User: The target is the NIF system FeS cluster assembly NifU N-terminal domain-containing protein from Caudoviricetes.

Target sequence: MAIQFRTQEIYANDLEVGDSFLYRDQYICTIEGIEDRGDKSLLLRVVSTTFGGMDLRFDVILRNWDVATVVIAQVGGCGSATHHEFQELVDQLRKLVKDAKGMAKLEHEKLSLWGEGYFQGKEAAFSLAAQWIEELI

Starting minibinder: QSRKERIARIIIKLADEGNDLTFMAVRNGMSPEEFERARRRLARRLVREYFSSPREVEEATDLIVRRFEEFSRARKRIFEDYKRRVQ

Predicted complex (target, then binder):
């Protein structure tokens, strides 16, 4: 069973107390305090309830321009548990392969040889990258 | 991030940016020596996004350059074929 979140990517500098974000793509952390550290970074005081059902409070440091994945709503599923990082990366690459293949077909139909060649190159590159990452699993 | 995850993310960026570099190298007629230098510069830049120790950067760069060479040979053949067809 897969967990689903409705999310929005926001720069760290735009975070507000009360926002919840995905920490390490696994833990939902709610911001209880934000301190400007003076070196273009922020100290976020957060709470997460995913550790044994008790609140766990800790600090997270982000630079102003770091991107946080803010949770707007949780859609079904169970808690965040198993992490399939490499399979997710392979799946993303497989989508890029399909997209590049589609773009190459569009360029072919327009008789754009350089465009077709470029996207066939992308298709092949992402396919090889997916293969290499599968070997790491 | 683990070392394996960092390498994987570099490989993804390499696939994108390395394809662009290889396409431009073929289209613009870059010399083999210029292309080799450009590949190493790109690899080092990508590695430095994920590694900071000089030794780790050197080791990972060597690994990524080997992958890039394999990658670029296959892509270069594709682009050379299209270059001939465009003429």
């Amino acid at each position: 069973m897969a967990i689903q979140f409705r999310t929005q990517e926001i720069y760290a500098n735009d975070l507000e107390v009360g926002d919840s974000f995905l920490y390490r793509d696994q833990y939902i952390c709610t911001i209880e305090g934000i301190e400007d550290r003076g070196d273009k970074s922020l100290l976020l005081r957060v709470v997460s309830t995913t550790f044994g059902g008790m609140d766990l409070r800790f600090d997270v440091i982000l630079r102003n321009w770091d991107v946080a994945t803010v949770v707007i709503a949780q859609v079904g599923g169970c808690g965040s548990a198993t992490h399939h990082e490499f399979q997710e990366l392979v799946d993303q690459l497989r989508k890029l392969v399909k997209d590049a293949k589609g773009m190459a077909k569009l360029e072919h139909e327009k008789l754009s040889l350089w465009g077709e060649g470029y996207f066939q190159g992308k298709e092949a590159a992402f396919s090889l990258a997916a293969q290499w990452i599968e070997e790491l699993i | 991030q683990s070392r394996k995850e960092r390498i994987a993310r570099i490989i993804i960026k390499l696939a994108d940016e390395g394809n662009d570099l290889t396409f431009m190298a073929v289209r613009n007629g870059m010399s083999p020596e210029e292309f080799e230098r450009a590949r190493r510069r790109l690899a080092r830049r990508l590695v430095r996004e994920y590694f900071s120790s000089p030794r780790e950067v050197e080791e990972a760069t060597d690994l990524i350059v080997r992958r890039f060479e394999e990658f670029s040979r296959a892509r270069k053949r594709i682009f050379e074929d299209y270059k001939r067809r465009v003429q």

Nothing here is measured; structures and outcomes alike are computed predictions.

In which direction does Ala8Leu+Tyr82Gln push binding?

Advisor: Downward, as predicted. In the parent, binder Ala8 sits against target Phe86 and Ile133, while binder Tyr82 lies over target Leu113 and Gly117 and hydrogen-bonds to Glu116 and Gln120. The mutant cannot be placed reliably. Leucine may crowd a tight site and glutamine may cover less surface, but their effects cannot be separated.

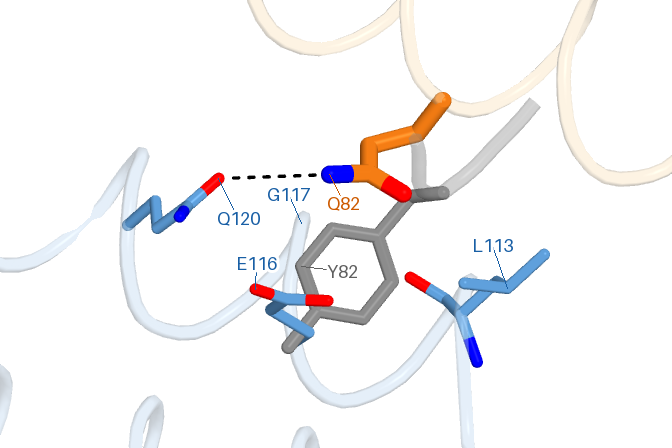
Tyr82Gln, with the old side chain gray, the new one orange, and target Leu113, Glu116, Gly117 and Gln120 blue. In every panel, a dashed line is a polar contact in that particular model; the description keeps to bonds found in a majority of the models.

User: What is the expected effect of Asn19Tyr?

Advisor: It is expected to diminish binding. Binder Asn19 rests against target Gly121 and Lys122, and the mutant has no dependable bound structure. Glycine lets helices approach closely, so a tyrosine ring may not fit here.

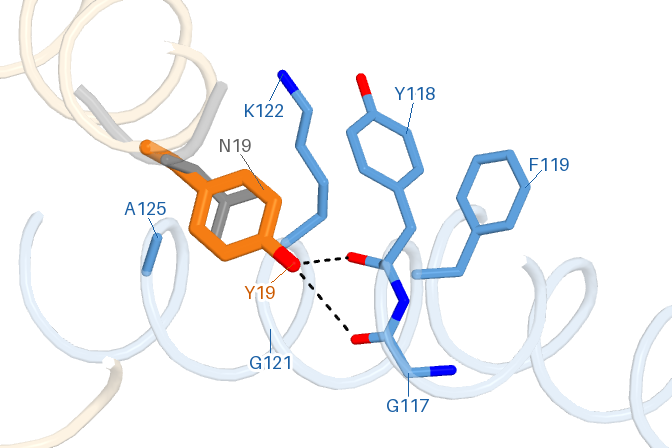
Asn19Tyr beside target Tyr118, Gly121 and Lys122.

User: Is Arg75Ala likely to gain or lose affinity?

Advisor: It is predicted to gain, and becomes the parent. Arg75, on the binder's third helix, lies against target Gly121, Ala124 and Ala125; alanine makes no lasting contact. Binder Ile78 now reaches target Gln120, while binder Lys4 loses its hydrogen bond to the backbone of target Leu136. A long, charged side chain probably suits that patch of small, uncharged residues poorly.

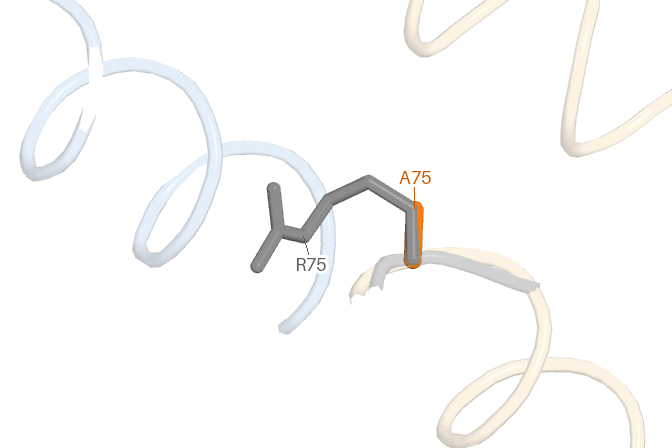
Arg75Ala, with the old binder overlaid on the new pose and no target residue near enough to draw.

User: Judge Ile78Asn: does binding drop?

Advisor: No, predicted binding holds steady, and the parent stays. Asparagine gives up isoleucine's contact with target Gln120, while binder Lys4 regains its hydrogen bond. Either that packing matters little or the changes offset each other.

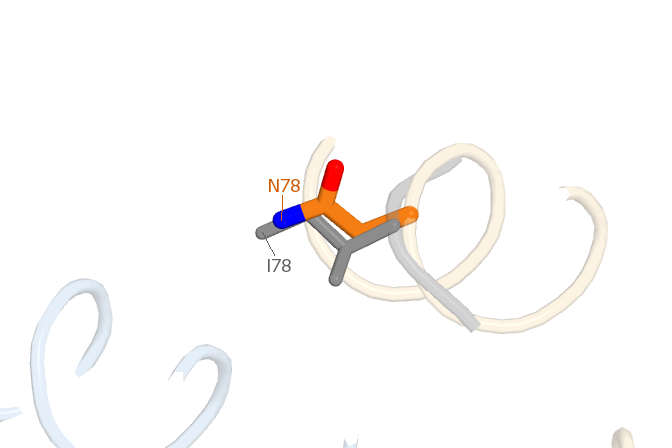
Ile78Asn in overlay, with no target residue close enough to show.

User: Is Arg85Gly worse at binding than the parent?

Advisor: Yes, it is predicted to be worse. Binder Arg85 leans on target Leu113, which glycine only grazes. Losing that packing, and perhaps fraying the helix end, seems to outweigh the return of binder Lys4's hydrogen bond.

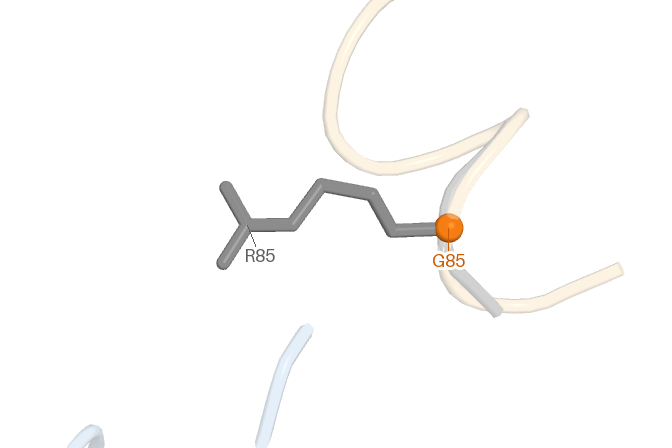
Arg85Gly in overlay, with no target residue in drawing range.

User: Which way does Asp16Ser+Ile78Ala push binding?

Advisor: Sharply downward, in the prediction. Serine keeps binder Asp16's contact with target Phe126 but not its salt bridge to target Lys122, and alanine hardly reaches target Gln120. Binder Asp20 also loses its bridge to that lysine, and binder Val86 leaves target Trp114. Since Ile78Asn is tolerated, the lost charge pairs are the likelier cause, though Asp16Ser is not tested alone.

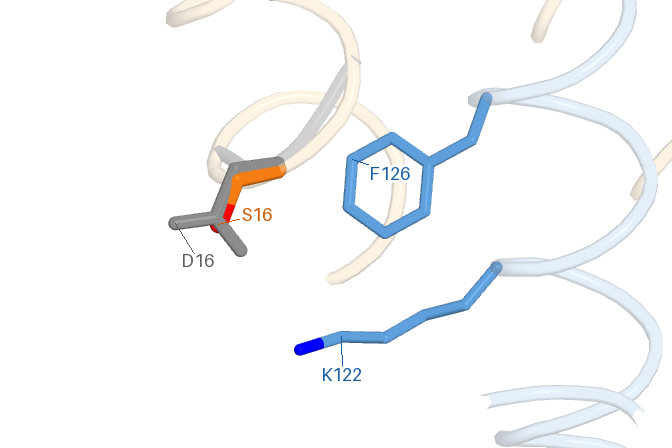
Asp16Ser in overlay, with target Lys122 and Phe126.

User: What effect is expected from Glu70Pro+Val86Leu?

Advisor: Weaker binding is expected. Proline loses binder Glu70's contact with target Trp132, which binder Phe68 now touches, and binder Ile78 leaves target Gln120. Leucine meets target Leu113 and Trp114 just as valine does. Proline may distort the third helix, but a cost from leucine cannot be excluded.

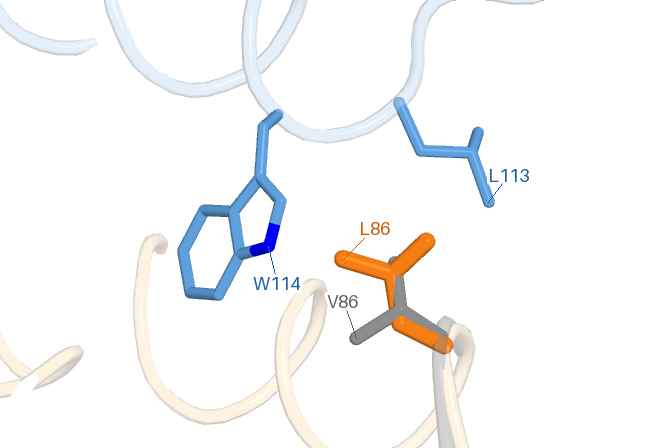
Val86Leu in overlay, with target Leu113 and Trp114.

User: Assess whether Phe79Gln gains or loses affinity.

Advisor: It is predicted to lose affinity. Binder Phe79 covers target Gly117, Tyr118 and Gly121, whereas glutamine only brushes these and Trp114. The glycines leave a flat stretch of helix exposed, which probably suits a broad ring better than a flexible polar chain.

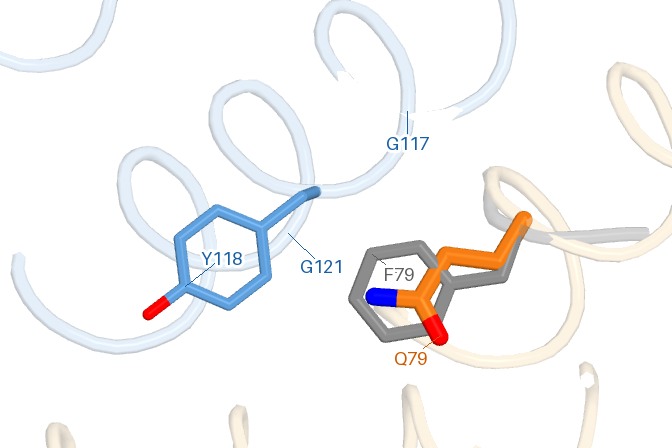
Phe79Gln in overlay, with target Gly117, Tyr118 and Gly121.

User: Does binding drop with Phe79Leu?

Advisor: Yes, modelled binding drops. Of the ring's three partners, leucine keeps only target Gly117, and binder Ile11 loses touch with target Trp132. Being hydrophobic is apparently not enough here; the ring's reach and flatness seem to count.

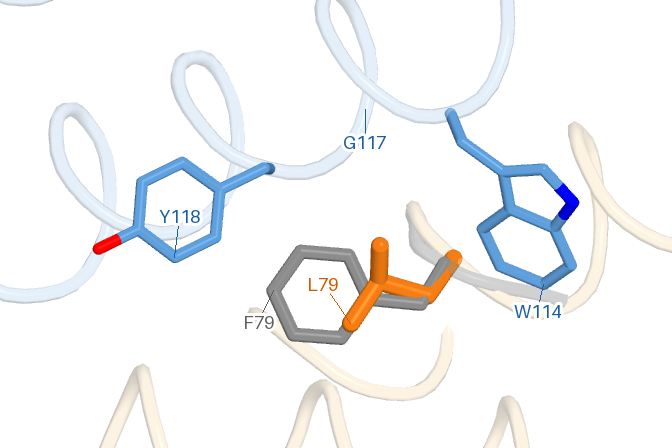
Phe79Leu in overlay, with target Trp114, Gly117 and Tyr118.

User: Is Phe71Leu worse than the parent?

Advisor: No, it is predicted to bind far better, and is carried forward. Binder Phe71 touches target Ala125, Leu128 and Trp132, while leucine touches only Ala125. Binder Lys4 recovers its hydrogen bond, but that also happens in poorer mutants, so the contacts do not explain the gain. The smaller side chain may let the helices settle together with less strain.

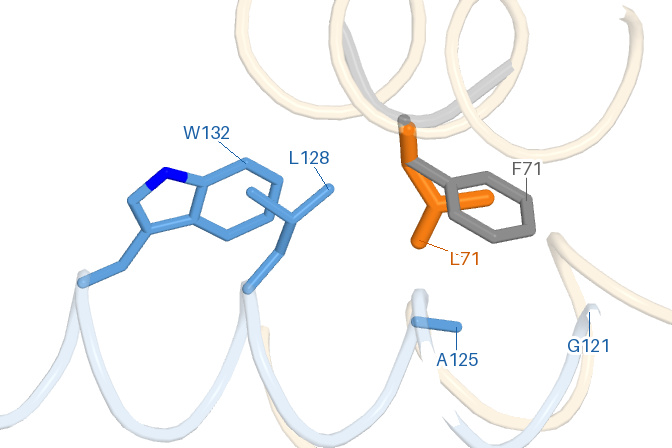
Phe71Leu with target Gly121, Ala125, Leu128 and Trp132.

User: In which direction does Tyr82Val move binding?

Advisor: Nowhere much; computed binding stays about level, and the parent keeps tyrosine. Valine gives up the hydrogen bonds to target Glu116 and Gln120, but retains Leu113 and adds Trp114, while binder Ile78 picks up target Gly117. The new nonpolar packing may compensate, or those bonds may be worth little.

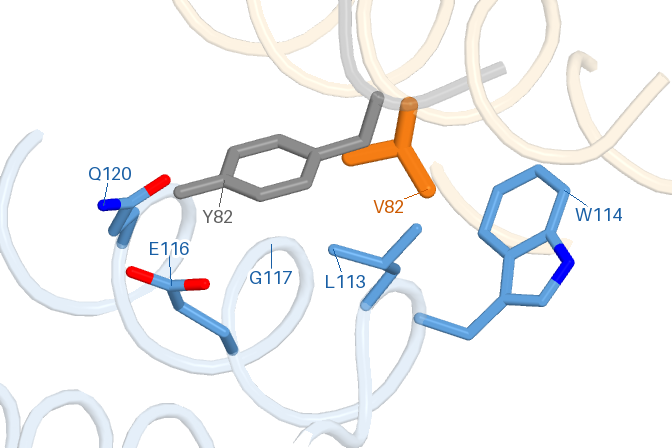
Tyr82Val with target Leu113, Trp114, Glu116 and Gln120.

User: What is the expected effect of Glu5Met+Ile12Val?

Advisor: It is expected to enhance binding, and both mutations join the parent. On the binder's first helix, Glu5 touches target Phe86 but sits near the like charge of target Glu85. Methionine removes that pairing and lies against target Glu85, Phe86 and Leu89. Valine keeps binder Ile12's contact with target Leu93 but loses Leu89 and Ile133. Relieved repulsion and methionine's packing are plausible reasons, though neither mutation is isolated.

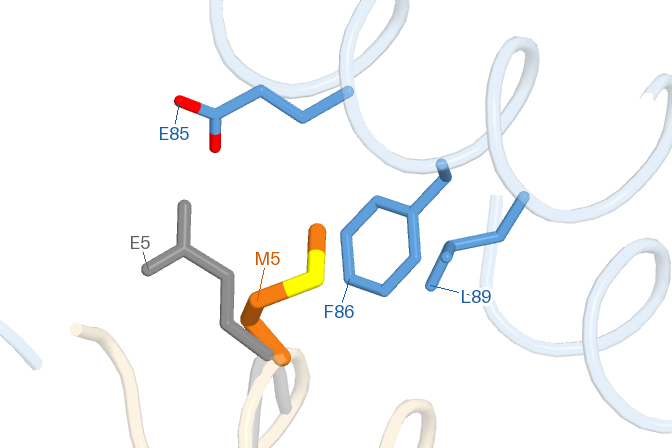
Glu5Met in overlay, with target Glu85, Phe86 and Leu89.

User: Is Ala15Glu likely to gain or lose affinity?

Advisor: A large loss is predicted. Binder Ala15 nestles against target Ala125 and Phe126. Glutamate also reaches Ala129, but brings a charge into this nonpolar patch. Nearby packing shifts both ways: binder Val12 gains target Leu89, for instance, while binder Ile11 loses target Ala129 and Ile133. Burying extra bulk and an unpaired charge probably costs more than the new contacts return.

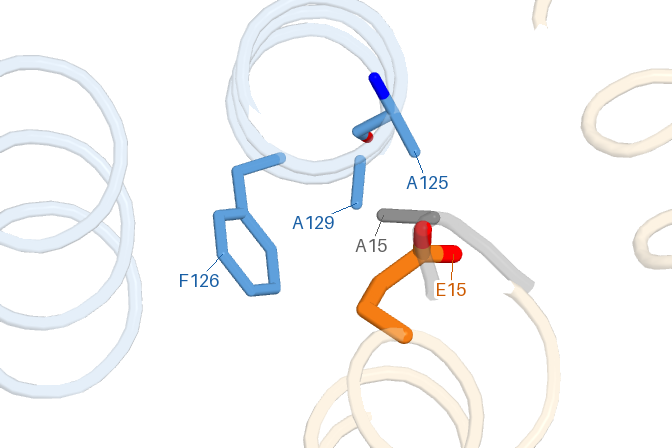
Ala15Glu with target Ala125, Phe126 and Ala129.

User: Judge Val12Leu+Ile78Gln: does binding drop?

Advisor: Yes, predicted binding drops steeply. Leucine still meets target Leu93, and glutamine keeps target Gln120 and adds Gly121. The losses lie elsewhere: binder Asn19's hydrogen bond to the backbone of target Tyr118 breaks, and binder Arg85 and Val86 leave target Leu113 and Trp114, respectively. Either mutation might nudge the binder out of position; the local contacts do not say which.

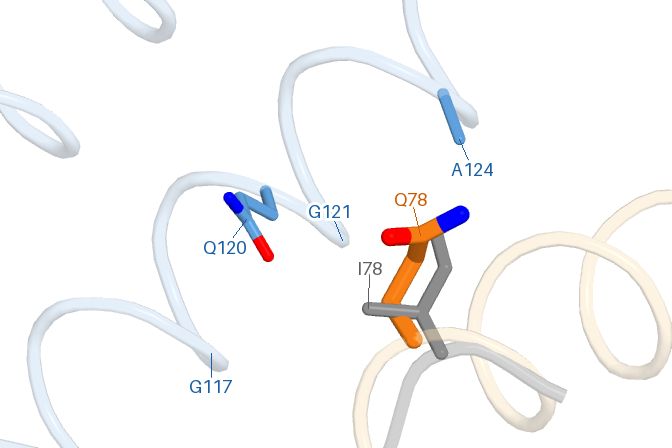
Ile78Gln with target Gly117, Gln120, Gly121 and Ala124.

User: Is Arg3Asn worse at binding than the parent?

Advisor: No, they are predicted to be comparable, and the parent is retained. Neither side chain at binder position 3 keeps contact with the target, which probably explains the tolerance.

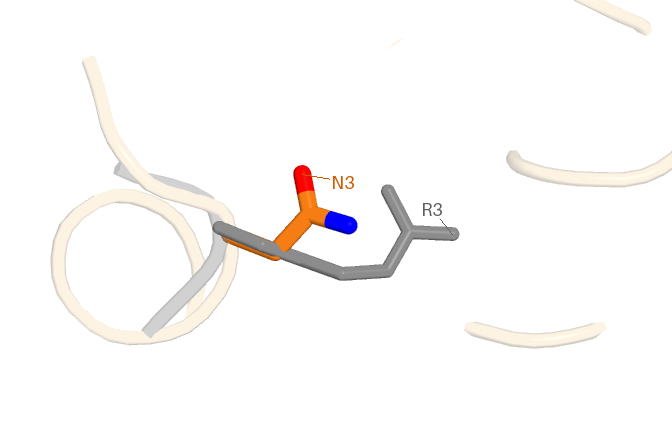
Arg3Asn in overlay, with no target residue near enough to appear.

User: Which way does Glu70Met+Phe79Arg push binding?

Advisor: Far downward, as modelled. Methionine preserves binder Glu70's contact with target Trp132, but arginine loses the ring's hold on target Gly117, Tyr118 and Gly121. Binder Arg67 loses its salt bridge to target Glu135, and binder Tyr82 its hydrogen bond to target Glu116, although binder Leu71 gains target Leu128 and Trp132. The single mutants at position 79 make arginine the main suspect, without clearing methionine.

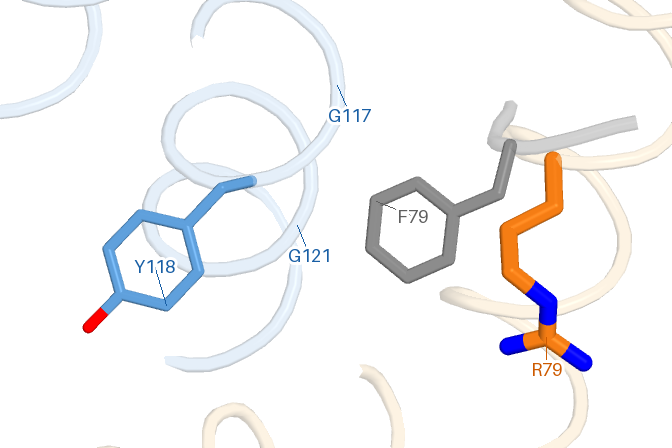
Phe79Arg with target Gly117, Tyr118 and Gly121.

User: Which design ranks best overall?

Advisor: Glu5Met+Ile12Val+Phe71Leu+Arg75Ala, which has a confidently modelled interface and is predicted to bind far better than the start.

Its sequence: QSRKMRIARIIVKLADEGNDLTFMAVRNGMSPEEFERARRRLARRLVREYFSSPREVEEATDLIVRRFEELSRAAKRIFEDYKRRVQ

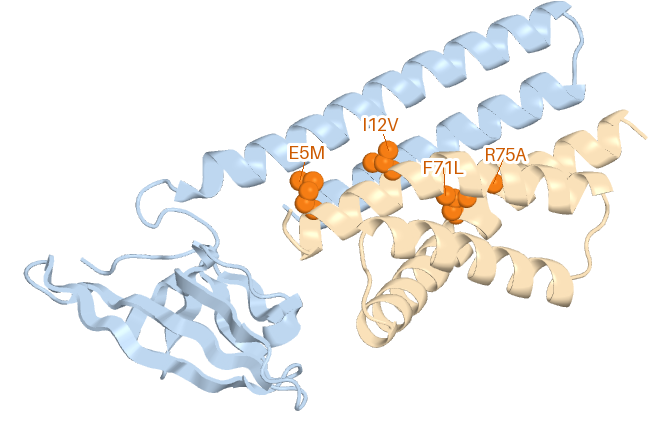
The final complex, with the target pale blue, the binder pale orange and side chains that differ from the start as orange spheres.

User: What does this target want from a binder?

Advisor: The predictions favor two helices with a closely fitted, largely nonpolar face. On the binder's first helix, that means Met5 paired with Val12 against target Phe86, Leu89 and Leu93, and small side chains at position 15 and perhaps 8. Farther along, they favor compact binder Asn19, and probably acidic Asp16, beside target Lys122.

On the binder's third helix, they favor aromatic Phe79 over target Gly117 and Gly121, but less bulk at binder positions 71 and 75, where leucine and alanine do better. Binder Arg85 and Val86 cover target Leu113 and Trp114, and binder position 82 accepts tyrosine or valine.

They disfavor, in the binder, glutamate at 15, tyrosine at 19, loss of the ring at 79 and glycine at 85. Paired mutations also caution against proline at 70, Leu12 together with Gln78, and an acidic side chain facing target Glu85.